# Substitutions in a nanobody designed against the heme-degrading monooxygenase HmoA

Target, HmoA from Streptosporangiales: MSVRMMLFSFVDPEREQEFEAAFSKVRERVATMPGHIRDELLRLEGVSGSYVLISEWEKREQFTEWLESPAHDSMTAEMRPYFVRPSEMRFYSLRVPSSRG

Starting nanobody (VHH): DVQLVESGGGLVNPGGSLRLSCAASGRTSDIYAMGWFRQAPGKEREFVVAILKHGYTMDAVSLEGRFTISRDNAKNTVYLQINSLRPEDTAVYYCASMVSRRLDEVKNPDYYDYWGQGTLVTVSS

In silico complex, binder last:
């Protein structure tokens, strides 16, 4: 069953464009990992610096294995300096999937 | 080896706030996660919140977001901010560190290698 990991993050409001560019590079690297489906980055409307990163994986275990690996550390290093406080990580299970085309 | 020293416990009124500190020393570069746990009299040790080496946090959903972890890397110190205190929050609060990279065990006290002595928080009833 697919899983969504949501990372609720605060980024320096003066560096949003740099952060978004760094996310794009990190996303390209993460896309090579087994079980990875997609990553999306959302900014809270009207609130500078407040983001949610949504990462979708085929199985929770594949995300966990990646996050525990040194590969995660190197792949995500570029975007970590932009965070101004700890990011809250939460896992969601897909309960009502969309119809597939 | 890692040494952990908690501080900041005490007697507080319901609805109040308290900030606990946990200063880490020794081989702190090996730490994967720092966690806060609590143990009320007659109860099992309960997970409160943790912060991973990269700054990701995970909390106990049952605590309704009233417990916030933060970190000062320059001081090798993590903090636990406790808001809207209730009598049921009365417990000994423990800081712990995990060296193993075990994301799925971050809420499990058995996977934490080093523990502080604990600091008592009492919320008057």
């Amino acid at each position: 069953m697919s899983v969504r990991m949501m990372l609720f993050s605060f980024v320096d409001p003066e560096r949003e464009q740099e952060f978004e560019a760094a996310f794009s590079k990190v996303r390209e690297r993460v896309a090579t990992m087994p079980g990875h489906i997609r990553d999306e980055l959302l900014r809270l409307e009207g609130v500078s610096g407040s983001y949610v990163l949504i990462s979708e994986w085929e199985k929770r275990e594949q995300f966990t294995e990646w996050l525990e690996s040194p590969a995660h550390d190197s792949m995500t290093a570029e975007m970590r300096p932009y965070f101004v406080r700890p990011s809250e990580m939460r896992f969601y299970s897909l309960r009502v999937p969309s119809s597939r085309g | 080896d890692v040494q952990l020293v908690e501080s900041g416990g005490g007697l507080v009124n319901p609805g109040g706030s308290l900030r606990l500190s946990c200063a880490a020393s020794g081989r702190t570069s090996d730490i994967y996660a720092m966690g806060w746990f609590r143990q009320a009299p007659g109860k099992e040790r309960e997970f409160v919140v943790a912060i991973l080496k990269h700054g990701y946090t995970m909390d106990a959903v049952s605590l309704e977001g009233r417990f916030t972890i933060s970190r000062d890397n320059a001081k090798n110190t993590v903090y636990l901010q406790i808001n809207s205190l209730r009598p049921e929050d009365t417990a000994v609060y423990y800081c712990a560190s995990m060296v193993s990279r075990r994301l799925d065990e971050v809420k499990n006290p058995d996977y934490y290698d080093y523990w502080g002595q604990g600091t008592l928080v009492t919320v008057s009833s």

The site combined a helical surface, target Arg60 to Asp73, with strands carrying target Leu7 and Ser87 to Arg90. The binder's CDR2 paired with the backbone of target Ser87 and Met89, while CDR3 lay against the helical surface. Numbering is sequential along each chain and follows no antibody scheme. All structures and binding changes were computed, and none was observed experimentally. In each round, the parent was the best design so far.

## Round 1: p.Thr57Ile

Introduced into CDR2, p.Thr57Ile compromised the predicted affinity. Isoleucine kept the backbone pairing with target Ser87 and Met89 and rested against target Pro86 and Glu88, but lacked the hydroxyl through which threonine had bonded to the Ser87 backbone. The added packing apparently did not repay that loss, and the starting design remained the parent.

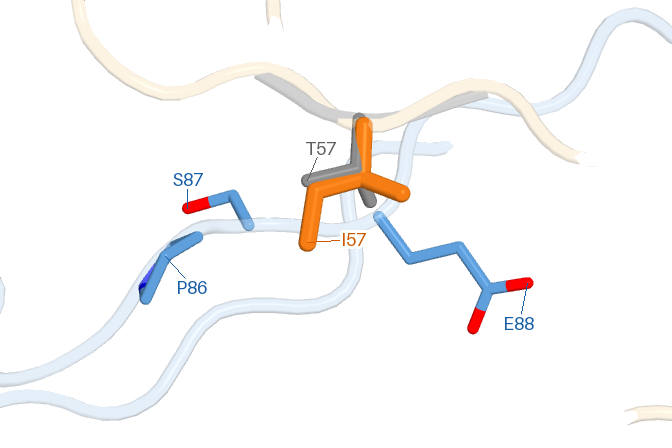
Binder p.Thr57Ile beside target Pro86, Ser87 and Glu88, with the old side chain gray, the new one orange and target residues blue. Only one of the repeated predictions is pictured each time, with dashes for its possible hydrogen bonds; the discussion ignores those that don't recur across predictions.

## Round 2: p.Asp59Tyr, p.Arg102Thr and p.Asp104Tyr

The binder bearing p.Asp59Tyr in CDR2 with p.Arg102Thr and p.Asp104Tyr in CDR3 was predicted to underperform the parent. Binder position 59 exchanged a salt bridge to target Arg90 for packing against target Glu88, while position 102 remained peripheral. Binder Tyr104 leaned on target Thr64, losing the aspartate's hydrogen bond to it and salt bridge to target Arg60. These polar losses may have mattered, but no single substitution could be blamed.

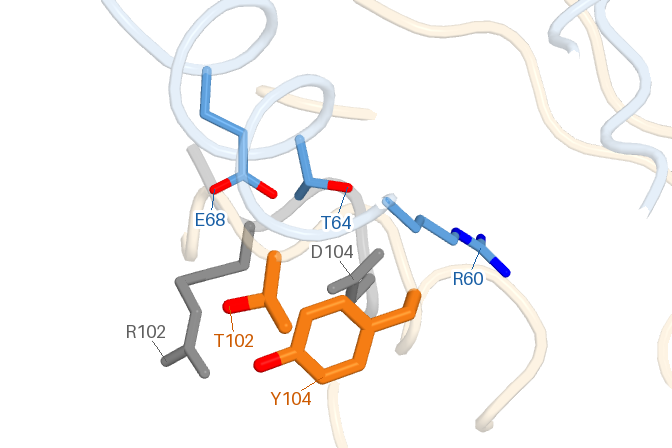
Binder p.Asp104Tyr and p.Arg102Thr with target Arg60, Thr64 and Glu68.

## Round 3: p.Asp59Lys

With p.Asp59Lys, predicted binding moved in neither direction, and the parent was retained. Binder Asp59 had bridged to target Arg90 but sat near the like charge of target Glu88. Lysine packed against Glu88 and gave up the bridge, so relief from repulsion may have offset the lost attraction.

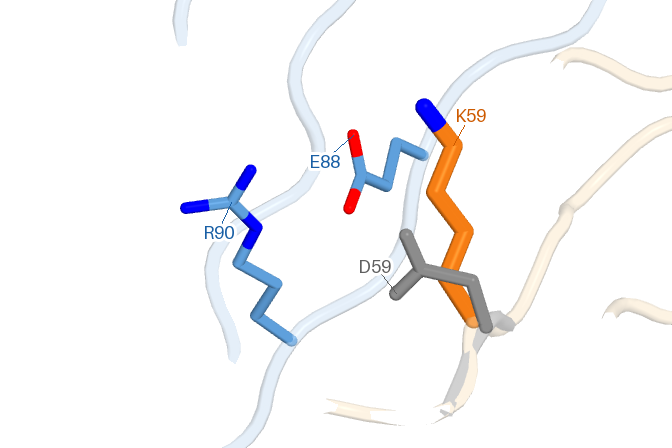
Binder p.Asp59Lys with target Glu88 and Arg90.

## Round 4: p.Tyr32Asn

The CDR1 variant p.Tyr32Asn was expected to lose affinity. Tyrosine had only grazed target Leu67 and Glu68, and asparagine made no lasting contact. Binder Arg101 also lost its packing against target Glu68 and its bond to the target Ser69 backbone, and binder Leu103 left target Phe63. The aromatic ring may therefore have supported CDR3.

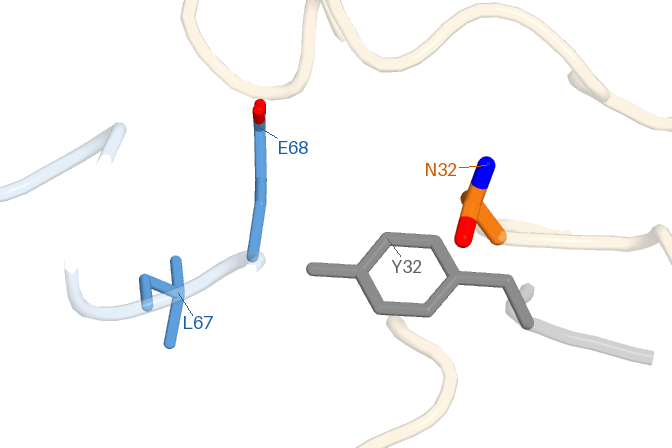
Binder p.Tyr32Asn with target Leu67 and Glu68.

## Round 5: p.Lys53Asn

Placed in CDR2, p.Lys53Asn roughly conserved the computed affinity and was not carried forward. A hydrogen bond replaced the salt bridge to target Asp73, while binder His54 lost its own bond to Asp73 and binder Leu103 parted from target Phe63. A positive charge here seemed dispensable.

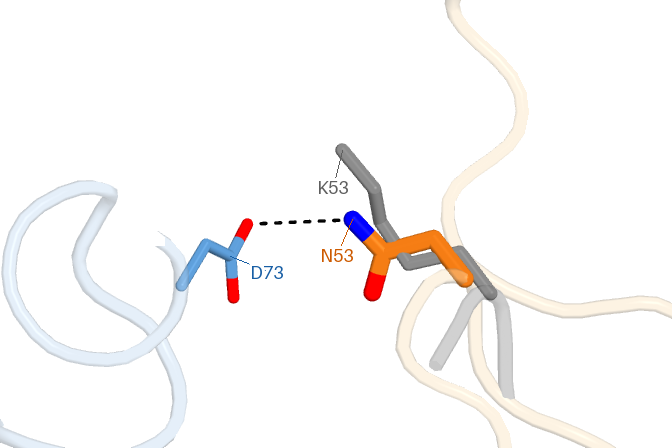
Binder p.Lys53Asn with target Asp73.

## Round 6: p.Ile51Met, p.Leu52Gln and p.Asp104Asn

The binder carrying p.Ile51Met, p.Leu52Gln and p.Asp104Asn fell far short of the parent in the prediction. Binder Ile51 had rested on target Pro86, binder Leu52 had brushed target Leu67 and Met89, and binder Asp104 had engaged target Arg60 and Thr64. The changes made a hydrophobic position polar and removed a charge, but the variant could not be placed reliably, leaving the cause unresolved.

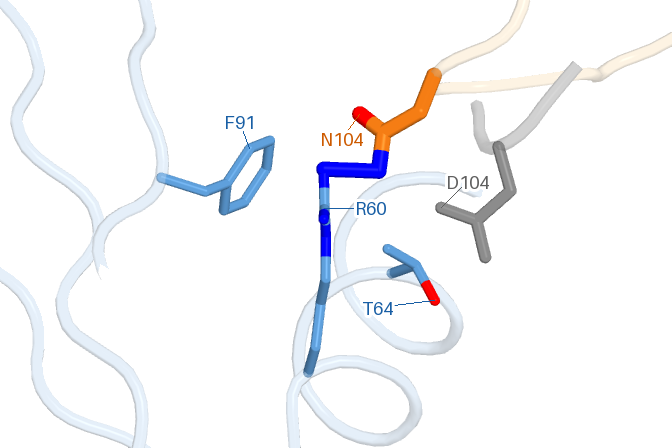
Binder p.Asp104Asn with target Arg60, Thr64 and Phe91.

## Round 7: p.His54Trp

For p.His54Trp in CDR2, modelled binding showed no clear shift, and the parent stayed. Tryptophan preserved histidine's contact with target His72 and hydrogen bond to target Asp73, and its larger ring added packing against target Leu67, Asp73 and Arg80. The contacts did not explain why this broader footprint brought no benefit.

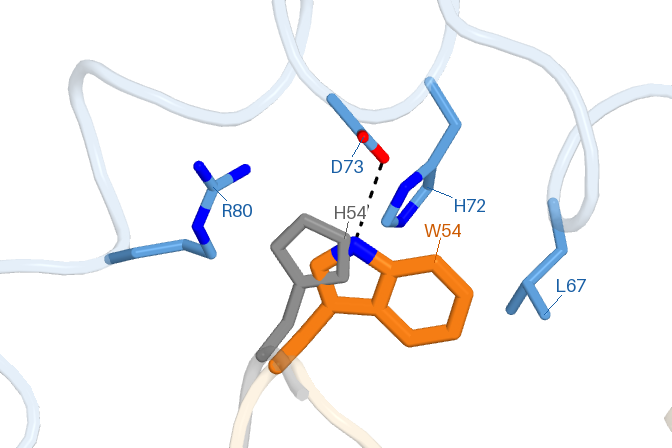
Binder p.His54Trp with target Leu67, His72, Asp73 and Arg80.

## Round 8: p.His54Ile, p.Tyr56Phe and p.Leu103Phe

The variant combining p.His54Ile, p.Tyr56Phe and p.Leu103Phe was predicted to gain affinity and became the parent. Binder Ile54 lay against target Asp73 and Arg80, giving up histidine's hydrogen bond, and binder Lys53 lost its salt bridge. Binder Phe56, lacking tyrosine's hydroxyl, kept target Leu7 and Met89 but traded target Leu67 and His72 for Ser87.

In CDR3, Phe103 retained leucine's contacts with target Thr64, Leu67 and Glu68, and reached target Met89 and Phe91 instead of Phe63. Binder Leu52 settled onto target Leu67, and the backbone of binder Asp104 bonded to target Glu68. Better coverage of the hydrophobic surface spanning helix and strand plausibly helped, although this round could not apportion credit.

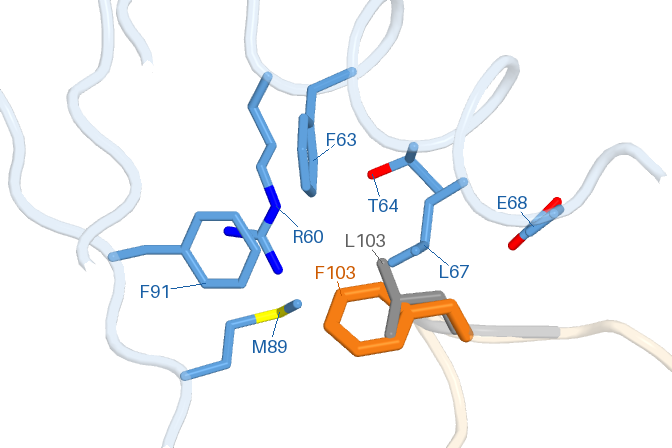
Binder p.Leu103Phe with target residues including Phe63, Leu67, Glu68, Met89 and Phe91.

## Round 9: p.Arg102Lys

Introduced into the new parent, p.Arg102Lys left predicted affinity about the same and was not adopted. Both side chains were positive and only skimmed target Glu68, consistent with a conservative exchange at the rim of the interface.

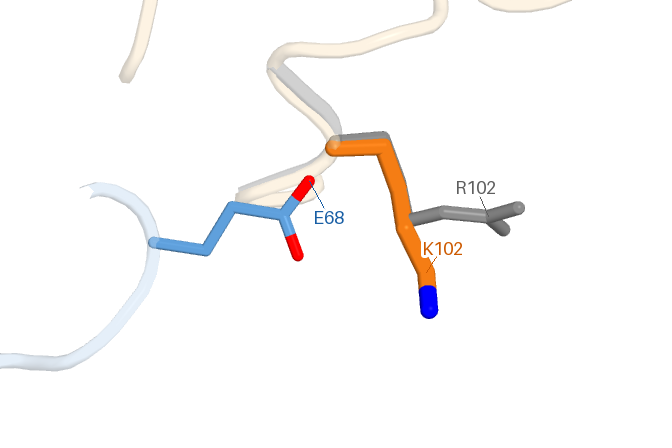
Binder p.Arg102Lys with target Glu68.

## Round 10: p.Ile54His

The binder bearing the reversion p.Ile54His was computed to underperform the parent by a wide margin. Histidine recovered its contact with target His72 and hydrogen bond to target Asp73, and binder Lys53 regained its salt bridge. However, binder Leu52 left target Leu67, binder Phe56 shifted from target Ser87 to Leu67, and binder Asp104 lost its backbone bond to target Glu68. In this background, isoleucine seemed to support an overall fit worth more than the restored polar contacts.

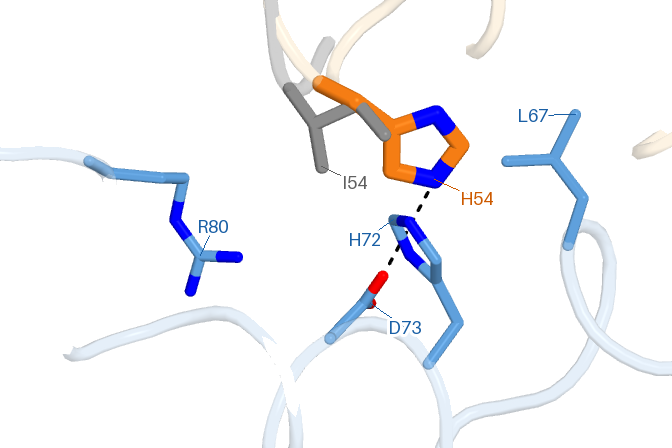
Binder p.Ile54His with target Leu67, His72, Asp73 and Arg80.

## Round 11: p.Leu52Gln, p.Gly55Gln and p.Thr57Asp

With p.Leu52Gln, p.Gly55Gln and p.Thr57Asp together, predicted binding went sharply downward. In the parent, Leu52 had covered target Leu67, while binder Gly55 and Thr57 had paired with the target strand. No dependable complex emerged. Lost hydrophobic contact, crowding at the former glycine or a negative charge near target Glu88 could each have contributed.

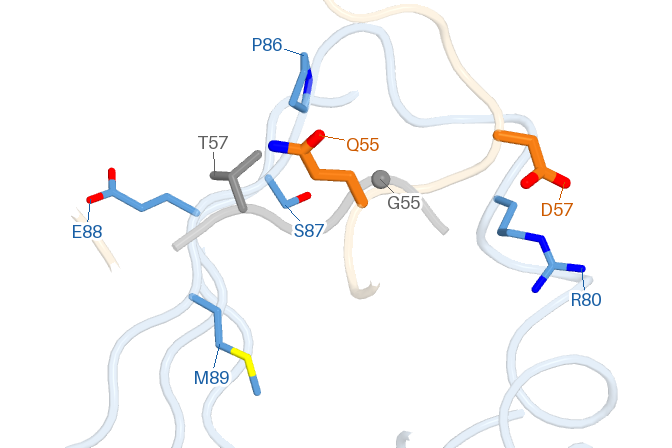
Binder p.Gly55Gln and p.Thr57Asp with target Arg80 and Pro86 to Met89.

## Round 12: p.Phe56Asp

The p.Phe56Asp variant was predicted to suffer a large loss of affinity. The ring had nestled against target Leu7, Ser87 and Met89, whereas the variant had no well-defined binding position. A short, charged side chain, costly to remove from water, probably suited this largely nonpolar patch poorly.

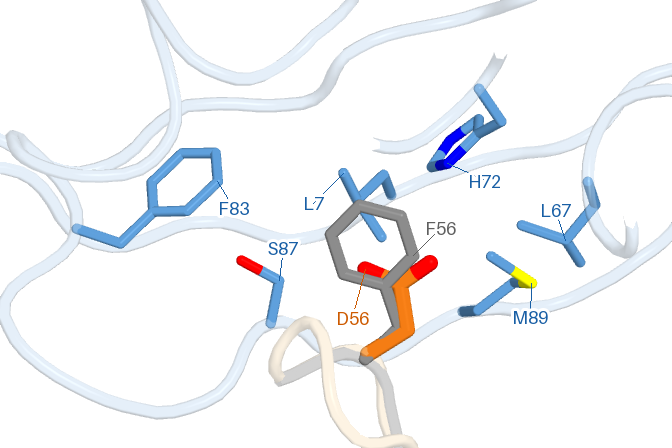
Binder p.Phe56Asp, superimposed on the parent's pose, with target Leu7, Leu67, His72, Phe83, Ser87 and Met89.

## Round 13: p.Ile54Val, p.Thr57Ile and p.Phe103Ile

Introduced together, p.Ile54Val, p.Thr57Ile and p.Phe103Ile severely compromised the modelled affinity. The binder's shorter Val54 no longer held target Asp73 or Arg80, and its Ile57 touched target Pro86 without the former strand pairing. Binder Ile103 kept the hydrophobic partners of phenylalanine but lost both packing and backbone bonding to target Glu68. Both loops appeared to loosen, though the individual effects were inseparable.

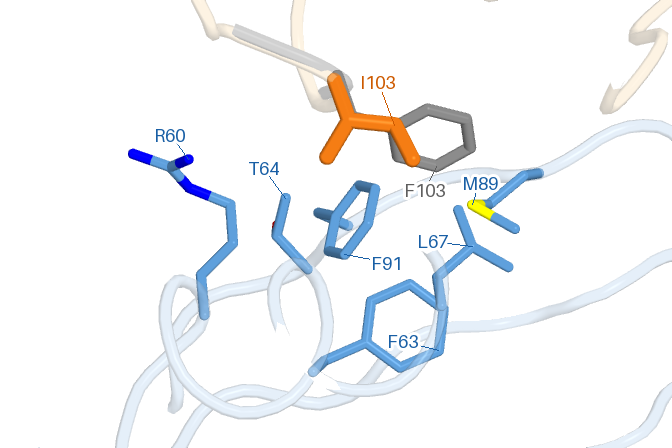
Binder p.Phe103Ile, with the parent superimposed on the variant's pose, beside target residues including Thr64, Leu67, Met89 and Phe91.

## Round 14: p.Phe56Leu, p.Arg102Ile and p.Phe103Trp

The binder with p.Phe56Leu, p.Arg102Ile and p.Phe103Trp was predicted to perform far below the parent. Both phenylalanines had contacted target Met89; one became smaller and the other bulkier, while a positive charge near target Glu68 disappeared. A shape mismatch was plausible, but there was no trustworthy arrangement in which to check it.

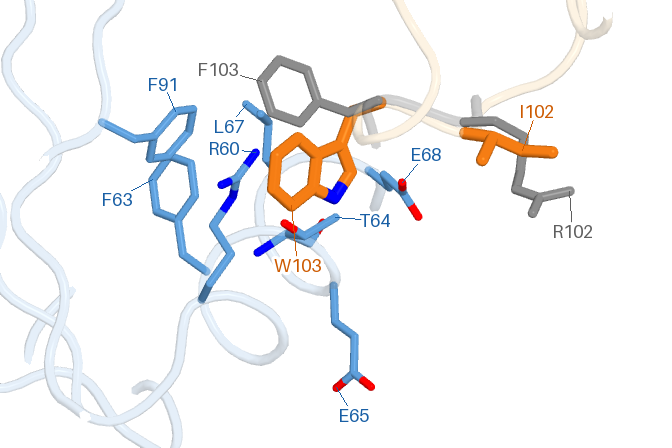
Binder p.Phe103Trp and p.Arg102Ile, overlaid on the parent's pose, with target residues including Thr64, Leu67, Glu68 and Phe91.

## Round 15: p.Tyr32Gly

For p.Tyr32Gly, the direction of computed binding was steeply downward. Although tyrosine had made only glancing contact with target Leu67 and Glu68, removing its side chain left the binder's placement uncertain. As with asparagine here, the result suggested a role in holding the binding loops in shape.

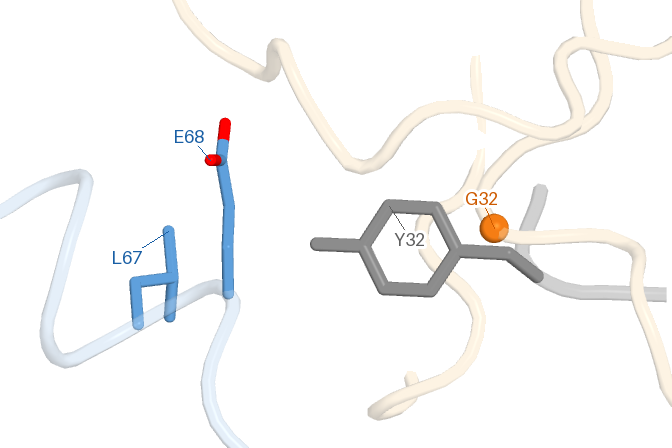
Binder p.Tyr32Gly with target Leu67 and Glu68.

## Round 16: p.Leu52Trp

The p.Leu52Trp variant was expected to lose a great deal of affinity. Leucine had sat against target Leu67, but tryptophan found no stable partner. Binder Phe56 also left target Ser87, and binder Asp104 lost its backbone bond to target Glu68. The indole was probably too bulky to take leucine's place.

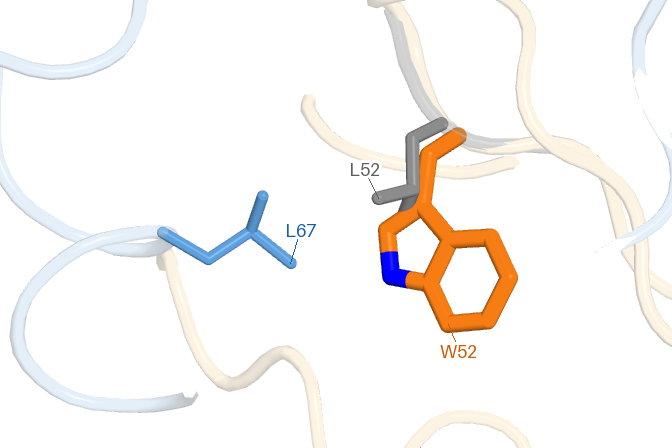
Binder p.Leu52Trp with target Leu67.

## Round 17: p.Gly55Tyr, p.Thr57Glu and p.Arg102Tyr

Built into the parent, p.Gly55Tyr, p.Thr57Glu and p.Arg102Tyr greatly reduced predicted affinity. Binder Gly55 and Thr57 had bonded to the target strand, whereas binder Arg102 had scarcely met the target. Added bulk and negative charge may have disrupted the pairing, but the complex was too uncertain to show this.

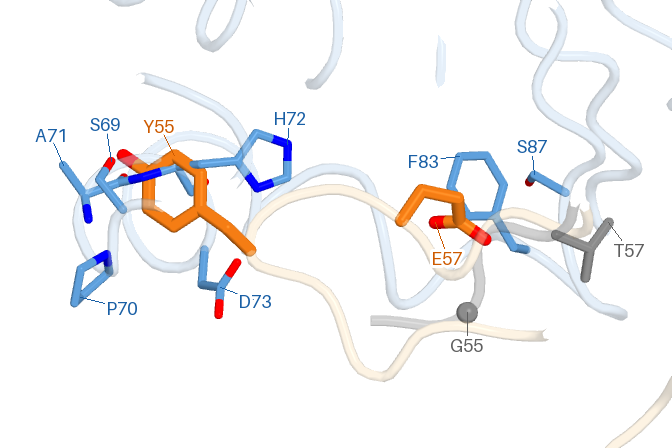
Binder p.Gly55Tyr and p.Thr57Glu, overlaid on the parent's pose, with target Ser69 to Asp73, Phe83 and Ser87.

## Round 18: p.Asp59Phe

The binder bearing p.Asp59Phe was predicted to outperform the parent and replaced it. Phenylalanine gave up the salt bridge to target Arg90 and packed against target Glu88 without charge repulsion. Binder Phe56 gained target Arg80 and binder Met58 gained target Phe91, although binder Asp104 lost target Arg60 and Thr64.

Lysine had also removed the repulsion, without benefit, so the ring's packing may have mattered. Tyrosine had appeared in a poorer variant, but alongside other substitutions, and both earlier replacements had been made in a different parent.

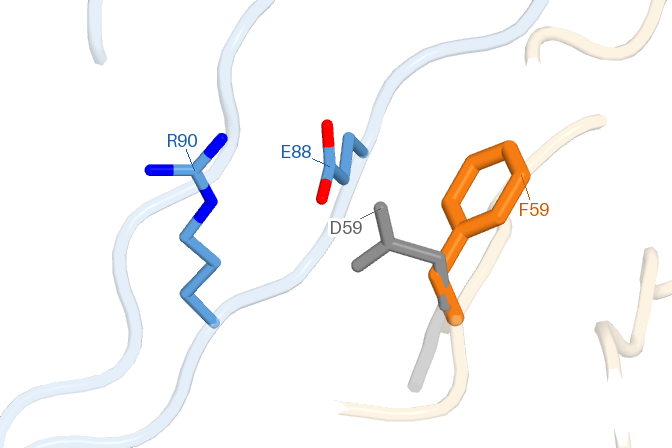
Binder p.Asp59Phe with target Glu88 and Arg90.

## The design with p.His54Ile, p.Tyr56Phe, p.Asp59Phe and p.Leu103Phe

The best design combined the substitutions of rounds 8 and 18. It was predicted to bind far better than the starting nanobody, with a confidently modelled interface.

Final sequence: DVQLVESGGGLVNPGGSLRLSCAASGRTSDIYAMGWFRQAPGKEREFVVAILKIGFTMFAVSLEGRFTISRDNAKNTVYLQINSLRPEDTAVYYCASMVSRRFDEVKNPDYYDYWGQGTLVTVSS

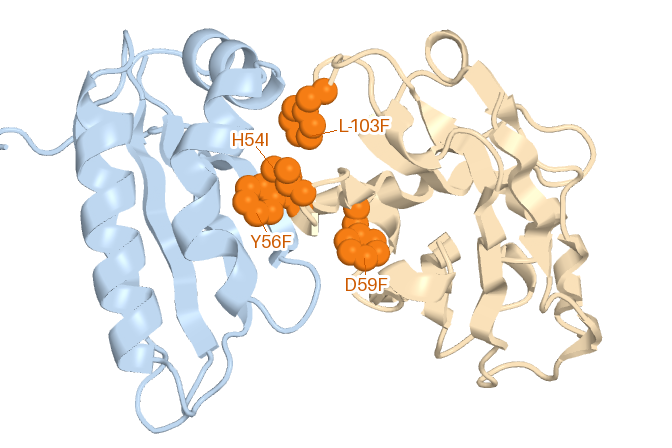
The whole final complex, with the target pale blue, the binder pale orange and side chains differing from the start as orange spheres.

## What the predictions favored

The predictions favored a binder that paired with the target strand at Ser87 and Met89, using Gly55 and the hydroxyl-bearing Thr57, and surrounded that pairing with well-fitted hydrophobic side chains. Binder Phe56 covered target Leu7 and Met89, while binder Phe103 spanned target Leu67, Met89 and Phe91. Medium-sized aliphatic residues suited binder positions 52 and 54, and phenylalanine suited position 59, beside target Glu88. Binder Arg101, never varied, bridged to target Asp73 and bonded to the target backbone. Binder Tyr32 was worth keeping despite its slight contact, whereas positions 53 and 102 tolerated asparagine and lysine, respectively.

The predictions disfavored aspartate at binder position 56, tryptophan at 52, isoleucine at 57, small residues at 32 and a return to histidine at 54. Bulk at 55 and acidic residues at 57 also looked unfavorable, though only combinations tested them. Overall, fit seemed to matter more than keeping every salt bridge.